# An antibody Fv against an acyl carrier protein

The target is an acyl carrier protein from Alphaproteobacteria, a member of a family of small proteins that carry acyl chains during biosynthesis.

Target sequence: MAIADVNDILFKLSGIAAEHFGVAGLQLRESTTAADVPGWDSIAHIQLMLRVEEEFGIRFKTVEIGGVQNVGELARRVMDHLRQ

The site lay across its helices and adjoining loops, including the N terminus, and mixed charged side chains with hydrophobic ones. The binder was an antibody Fv, numbered here sequentially along each chain.

Starting design: VH: EVQLQESGPSLVKPSQTLSLTCSVTGDSVSSNLWSWIRKFPGNKLEYMGYIEVVGDTVYHPSLKSRISITRDTSKNQHYLQLSSVTTEDTATYYCANGPLKYWGEGTLVTVSA VL: DIVLTQSPATLSVTPGDSVSLSCRASQSVELRFHWYQQKSHESPRLLIKYATQRDSGIPSRFSGSGSGTDFTLSINSVETEDFGMYFCQQTYSQPKTFGGGTKLEIK

Predicted complex (target, then binder):
Amino acid sequence: MAIADVNDILFKLSGIAAEHFGVAGLQLRESTTAADVPGWDSIAHIQLMLRVEEEFGIRFKTVEIGGVQNVGELARRVMDHLRQ
Amino acid sequence: EVQLQESGPSLVKPSQTLSLTCSVTGDSVSSNLWSWIRKFPGNKLEYMGYIEVVGDTVYHPSLKSRISITRDTSKNQHYLQLSSVTTEDTATYYCANGPLKYWGEGTLVTVSA
Amino acid sequence: DIVLTQSPATLSVTPGDSVSLSCRASQSVELRFHWYQQKSHESPRLLIKYATQRDSGIPSRFSGSGSGTDFTLSINSVETEDFGMYFCQQTYSQPKTFGGGTKLEIK
């Protein structure tokens, strides 16, 4: 699947997060926050961000790792990095 | 189920180009990162490089003048070419995805006169 | 290049023993660090990603710990299927590098 827009990224992120958090069938929305997903604590968040880096072939700045408000913001940051 | 399989010659003469193919099933070559790794005699692993979703490549600096990783989305394959080989390039060559979760079976390539 | 030093080079144990394998990085790799198993005549198998997270399907007797420069792979109650080579890897900086391996063998 070619990455064309935010929805393509959300689809891939949902698969990554389902495995990462052990939540079968997890579907992420732009409005989804860490509070909405069981097990999304600070260490799991860091590991998720590092996994997103490897799955997409990108590198987040340190401030980006801790500054994500919701999955929509995460998806847009992924998109921005892919376009650089 | 993602599966990867290396193919190519098992014997290459010094100064020739080593060419290997990785055939991918269960996933799209165009939507993921694809890597090449080799294991030398003596159990030393080397991450040779990878090709990104957008088609750009990242190579090990010691190989940069000799290595090429490419892909063919219509065949769902990606390729390794290593030019000007020497006996020190004798190794088992693996293809893998970006996170190195899925690996091919590996193929031993011997460089010998 | 970031050098990963694994110790010991060989670890001889009896099934049922608990063991720890060490990997030290020449500089901080934060959590961009992974463990692999490779049995004879097989491809490497991802065990632990991002220092502490077991990959799916990996038995709970495997655990990883550490951050920065010092990392440990622990195997609680070694089983006969666990004998083989174990490699650490960093993905913090290019080139991505592996450790030299630890051979886990039956005593």

All structures and binding changes described here are computational predictions, not experimental observations. Each round tested one mutation on the template, the best design so far, and only an improvement was carried forward. Antibody residues are marked heavy-chain or light-chain; unmarked residues belong to the target.

## The light-chain loops

Round 1 tested light-chain Y92L in CDR-L3, where the tyrosine made a backbone hydrogen bond to R59. Predicted affinity decreased sharply, and the variant could not be placed reliably on the target. Leucine retains the backbone, so the lost bond alone is no explanation; the ring may have helped position the loop.

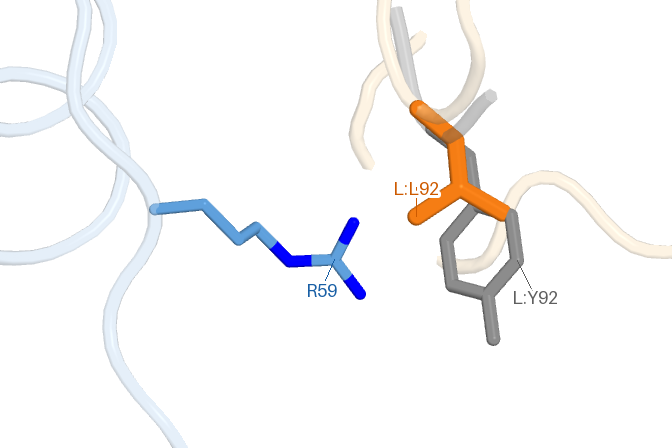
Light-chain Y92L near R59, with the old side chain gray, the new one orange and target residues blue. In every panel, a dashed line is a polar contact in that particular model; a bond that most other predictions lack is treated as absent in the text.

In round 2, light-chain D55S replaced a CDR-L2 aspartate lying close to the like-charged E19. The modelled interaction got much weaker, and no dependable pose emerged. Removing a repulsion would ordinarily help, so the contacts do not explain this result.

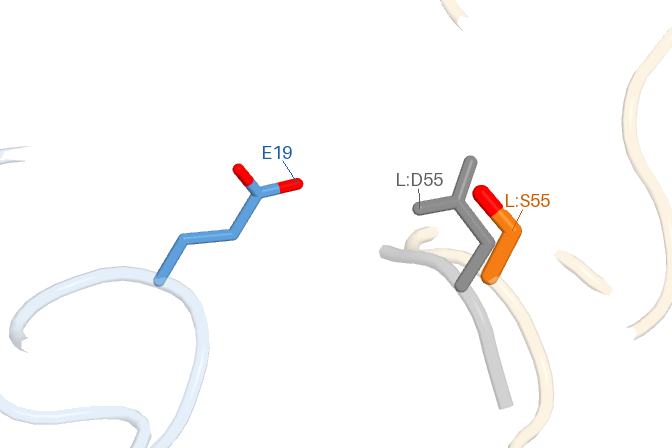
Light-chain D55S beside target E19.

Light-chain T52R, in round 3, exchanged a threonine that hydrogen-bonded to Q47. Computed binding went down, leaving the geometry uncertain. Arginine can also donate hydrogen bonds, but was probably too long to stand in for threonine.

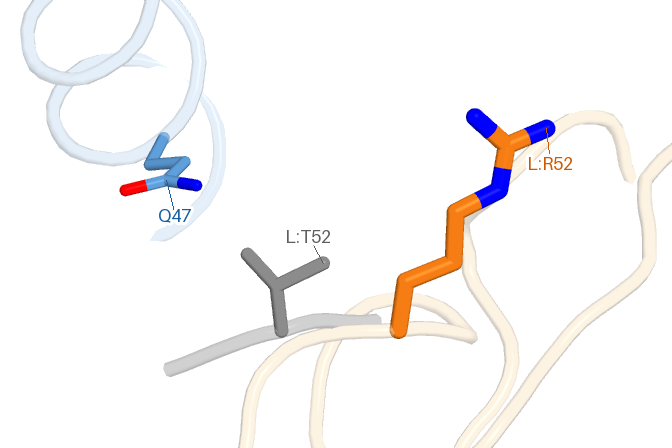
Light-chain T52R beside target Q47.

Round 4 introduced light-chain Q53I at a glutamine that hydrogen-bonded to both the backbone and side chain of H20. The variant was predicted to bind far more weakly and had no well-defined pose. Isoleucine's side chain can form neither bond, which likely accounts for the loss.

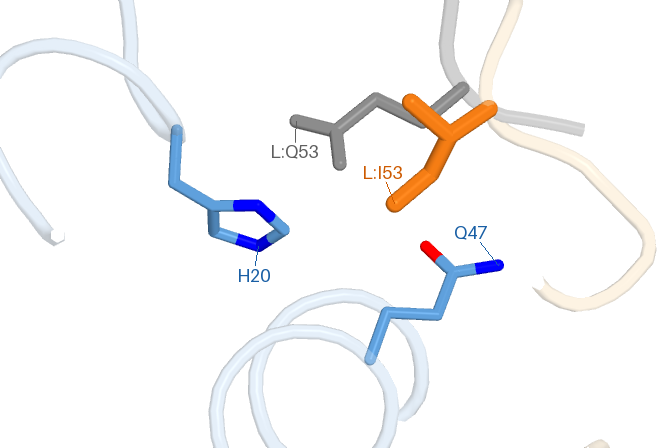
Light-chain Q53I with target H20 and Q47.

Round 5 made light-chain S56A, at a serine that only grazed E19. Predicted affinity was essentially unchanged. Alanine grazed E19 too, suggesting that the hydroxyl contributed little. The starting design remained the template.

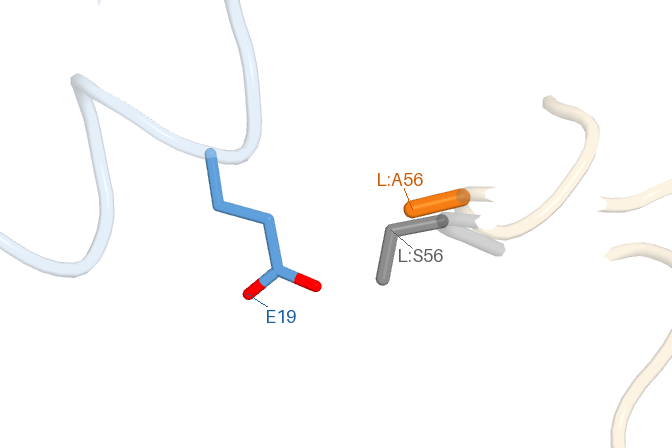
Light-chain S56A near target E19.

## CDR-H1 and the target's loops

Round 6 tested heavy-chain S31N. The serine rested against M1, hydrogen-bonded to that residue's backbone, and made a backbone hydrogen bond to K12. Computed binding held about level. Asparagine kept only the K12 bond, so the M1 contacts appeared dispensable.

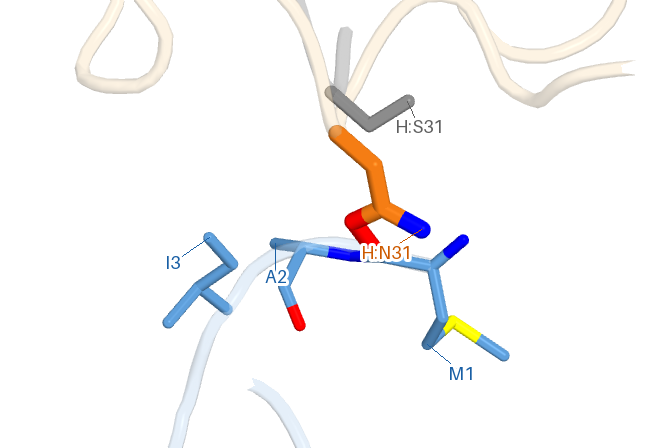
Heavy-chain S31N with target M1, A2 and I3.

In round 7, heavy-chain S31R put a long, positive side chain in place of the same serine beside M1 and K12. The modelled interaction was about as strong as before. Again the K12 bond survived and the M1 contacts were lost. Elsewhere, light-chain T91 gained a hydrogen bond to E54, without evident net benefit.

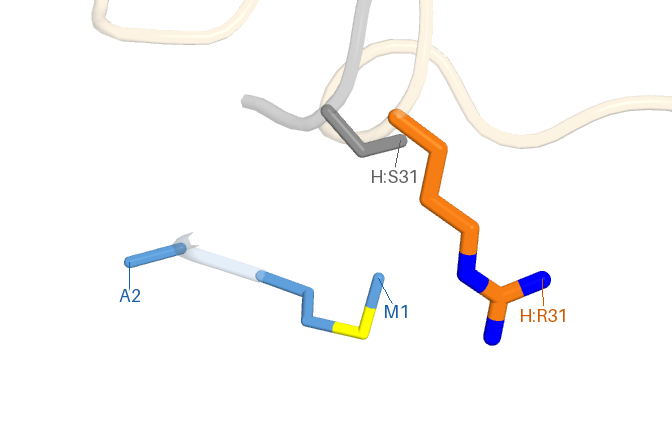
Heavy-chain S31R with target M1 and A2.

Round 8 swapped that serine, with its M1 and K12 contacts, for a neutral amide through heavy-chain S31Q. Predicted affinity hardly moved. Glutamine likewise retained just the backbone bond to K12, which presumably did not depend on side-chain length.

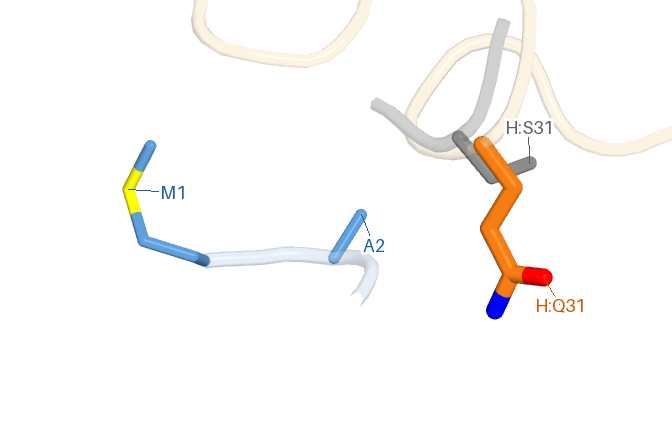
Heavy-chain S31Q with target M1 and A2.

Round 9 enlarged a leucine that lay against F56 and G57, using heavy-chain L33F. The mutation was computed to be strongly unfavorable, and the complex could not be modelled with confidence. A rigid ring may have been too bulky so near the target's backbone. The template was still the starting design.

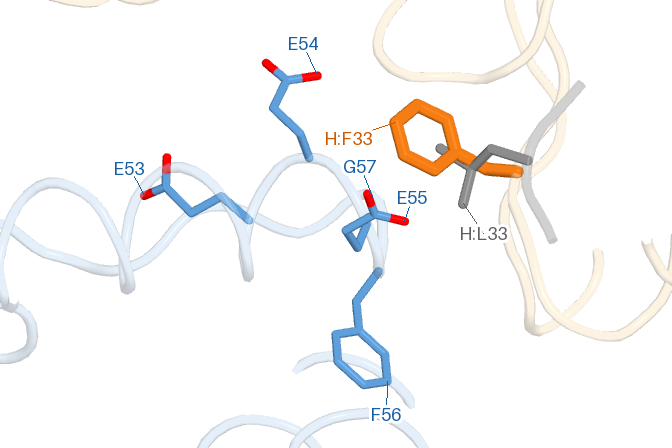
Heavy-chain L33F with target E53 through G57.

## The helical face and the N terminus

Light-chain Y50W, in round 10, altered a CDR-L2 tyrosine that nestled against Q47, L50, R51 and E54 and made a backbone hydrogen bond to Q47. Computed binding fell steeply, with no trustworthy pose to inspect. The larger indole probably did not fit a space so closely surrounded.

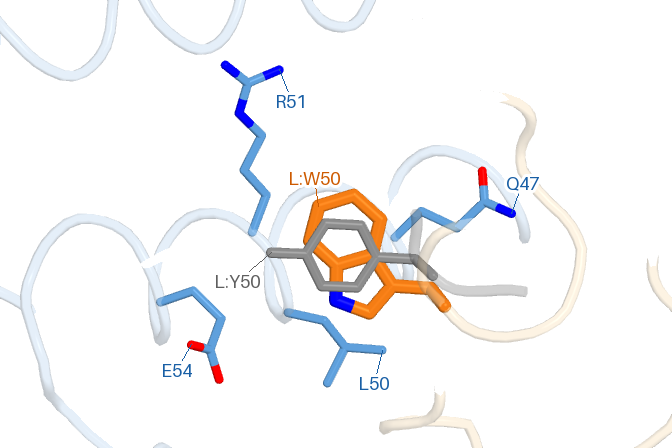
Light-chain Y50W with target Q47, L50, R51 and E54.

Round 11 tested light-chain R32K in CDR-L1. The arginine formed a salt bridge with E53 and lay against L50 and R59, despite sharing the latter's charge. The variant was predicted to bind much more weakly, and its placement was unresolved. Lysine preserves the charge, so arginine's reach and flat guanidinium group may have mattered as well.

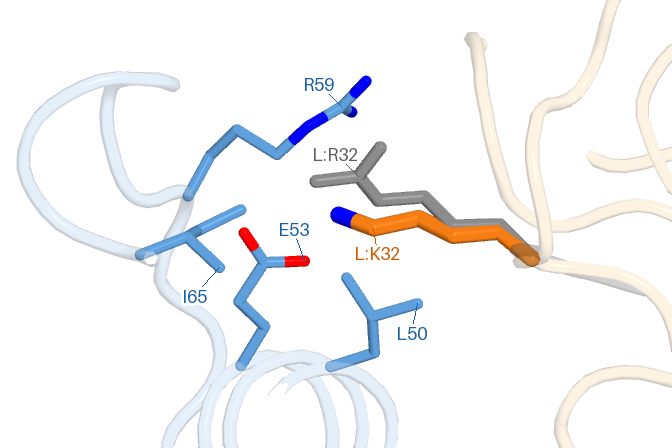
Light-chain R32K laid onto the template's pose, with target L50, E53, R59 and I65.

In round 12, heavy-chain S31P replaced the serine that contacted M1 and bonded through its backbone to K12. Predicted affinity decreased, and no reliable pose was found. Unlike the earlier replacements, proline restricts the backbone, and it may have disturbed the loop shape needed to meet K12.

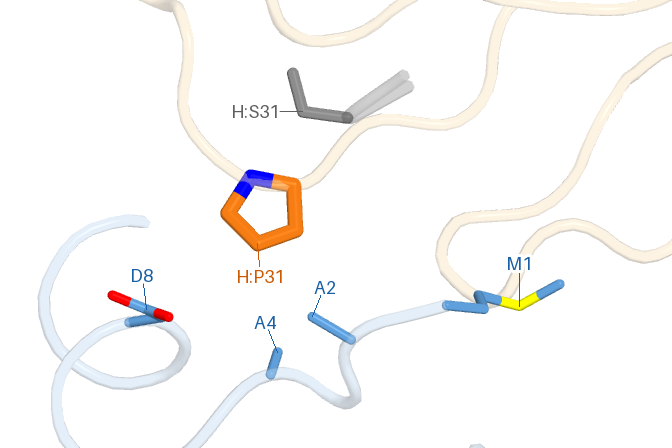
Heavy-chain S31P with target M1, A2, A4 and D8.

Round 13 made light-chain R32N, substituting a short amide for the arginine that paired with E53 and touched L50 and R59. The modelled interaction became far weaker, again without a clear pose. Asparagine removes the repulsion with R59 but also the salt bridge. Together with lysine, it suggested a need for arginine's particular shape.

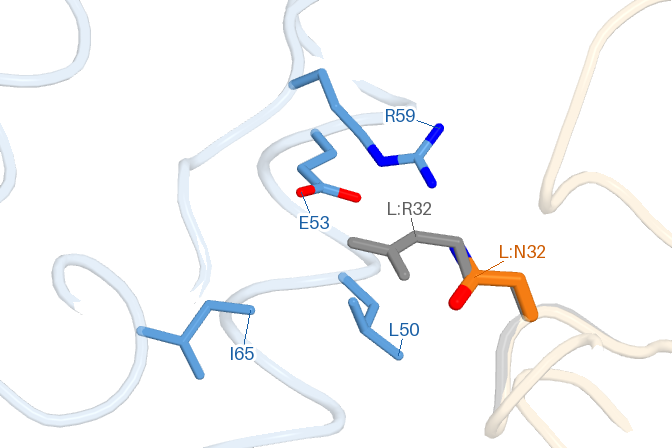
Light-chain R32N laid onto the template's pose, with target L50, E53, R59 and I65.

Heavy-chain S31D, in round 14, placed a negative charge where serine had met M1 and K12. The mutation was computed to be roughly neutral. Aspartate kept only the backbone bond, forming no salt bridge with K12. Charge of either sign seemed unimportant here, and the starting design stayed as the template.

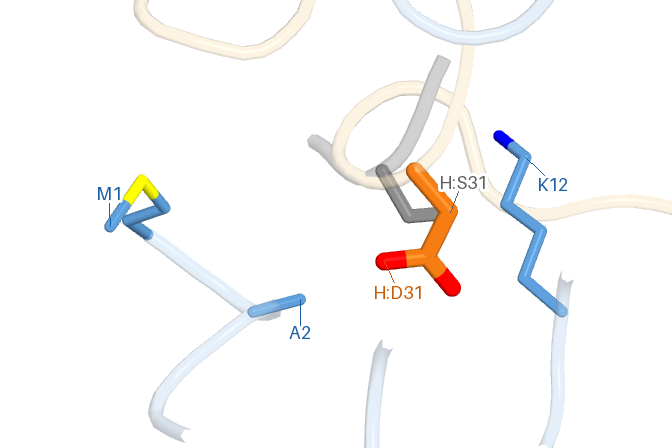
Heavy-chain S31D with target M1, A2 and K12.

## CDR-H3 and CDR-H2

Round 15 tested heavy-chain P99I, at a CDR-H3 proline that sat against E55. Predicted affinity increased greatly. Isoleucine contacted E54 as well as E55. Its branched side chain probably covered more of the glutamates' nonpolar stems, although freeing the backbone from proline may also have helped. This variant became the template.

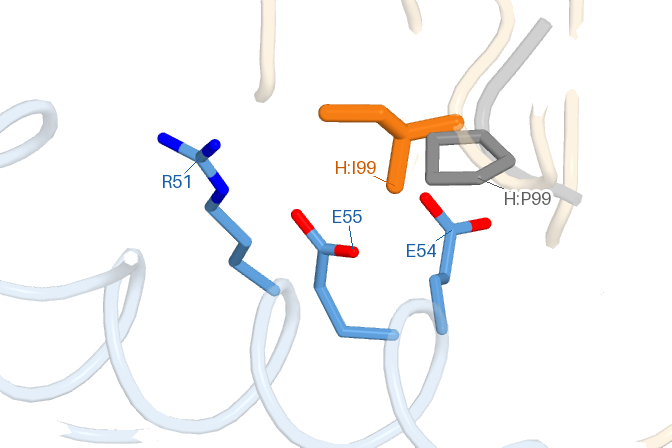
Heavy-chain P99I with target R51, E54 and E55.

Round 16 added heavy-chain E52N in CDR-H2, where the glutamate only brushed G57. Computed binding went up. Asparagine itself made just slight contact with F56, G57 and L82, but its neighbors closed in: heavy-chain Y50 settled against G57, and heavy-chain V53 and V54 against L82. Heavy-chain L33 lost its packing with F56. A shorter, uncharged residue plausibly let the loop approach this hydrophobic patch. The mutation was kept.

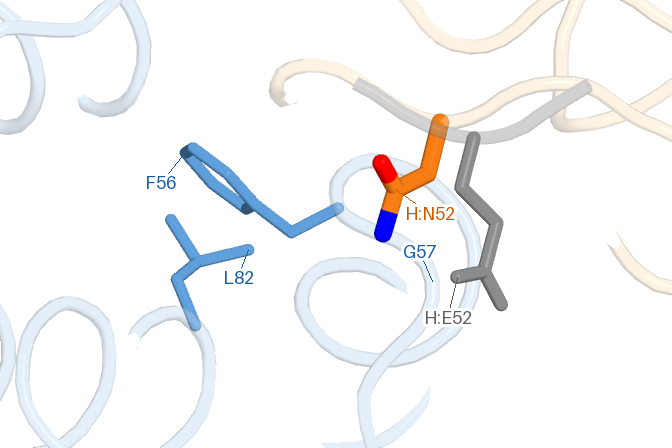
Heavy-chain E52N with target F56, G57 and L82.

## The complex as a whole

The best design combined heavy-chain P99I and E52N and was predicted to bind far more tightly than the start.

Final design: VH: EVQLQESGPSLVKPSQTLSLTCSVTGDSVSSNLWSWIRKFPGNKLEYMGYINVVGDTVYHPSLKSRISITRDTSKNQHYLQLSSVTTEDTATYYCANGILKYWGEGTLVTVSA VL: DIVLTQSPATLSVTPGDSVSLSCRASQSVELRFHWYQQKSHESPRLLIKYATQRDSGIPSRFSGSGSGTDFTLSINSVETEDFGMYFCQQTYSQPKTFGGGTKLEIK

In its confidently modelled interface, heavy-chain I99 lay against R51 and E55, while heavy-chain V53 touched I3, F56 and L82. Heavy-chain K101 formed a salt bridge with E19, and light-chain K96 formed one with E54.

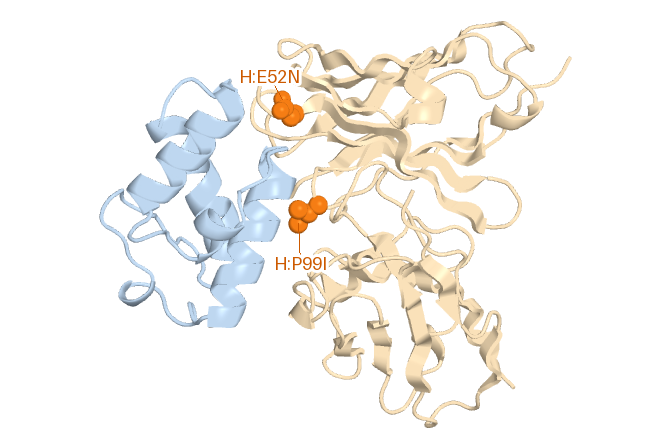
The final complex, with the target pale blue, the binder pale orange and the side chains that differ from the start shown as orange spheres.

## What the target wants from a binder

The predictions favor keeping the light chain's close fit: arginine at light-chain 32 for E53, tyrosine at light-chain 50 against the helix spanning Q47 to E54, and the hydrogen bonds from light-chain T52 to Q47 and light-chain Q53 to H20. They also favor retaining light-chain Y92 and D55, for less clear reasons.

On the heavy chain, they favor a branched hydrophobic residue at 99, beside E55, and a short, neutral one at 52, with the neighboring valines reaching L82. Heavy-chain 31 tolerated varied polar and charged side chains, and light-chain 56 accepted alanine, but neither offered a predicted gain.

The models argue against larger rings at heavy-chain 33 or light-chain 50, proline at heavy-chain 31, and removing a charge merely because a like charge lies nearby.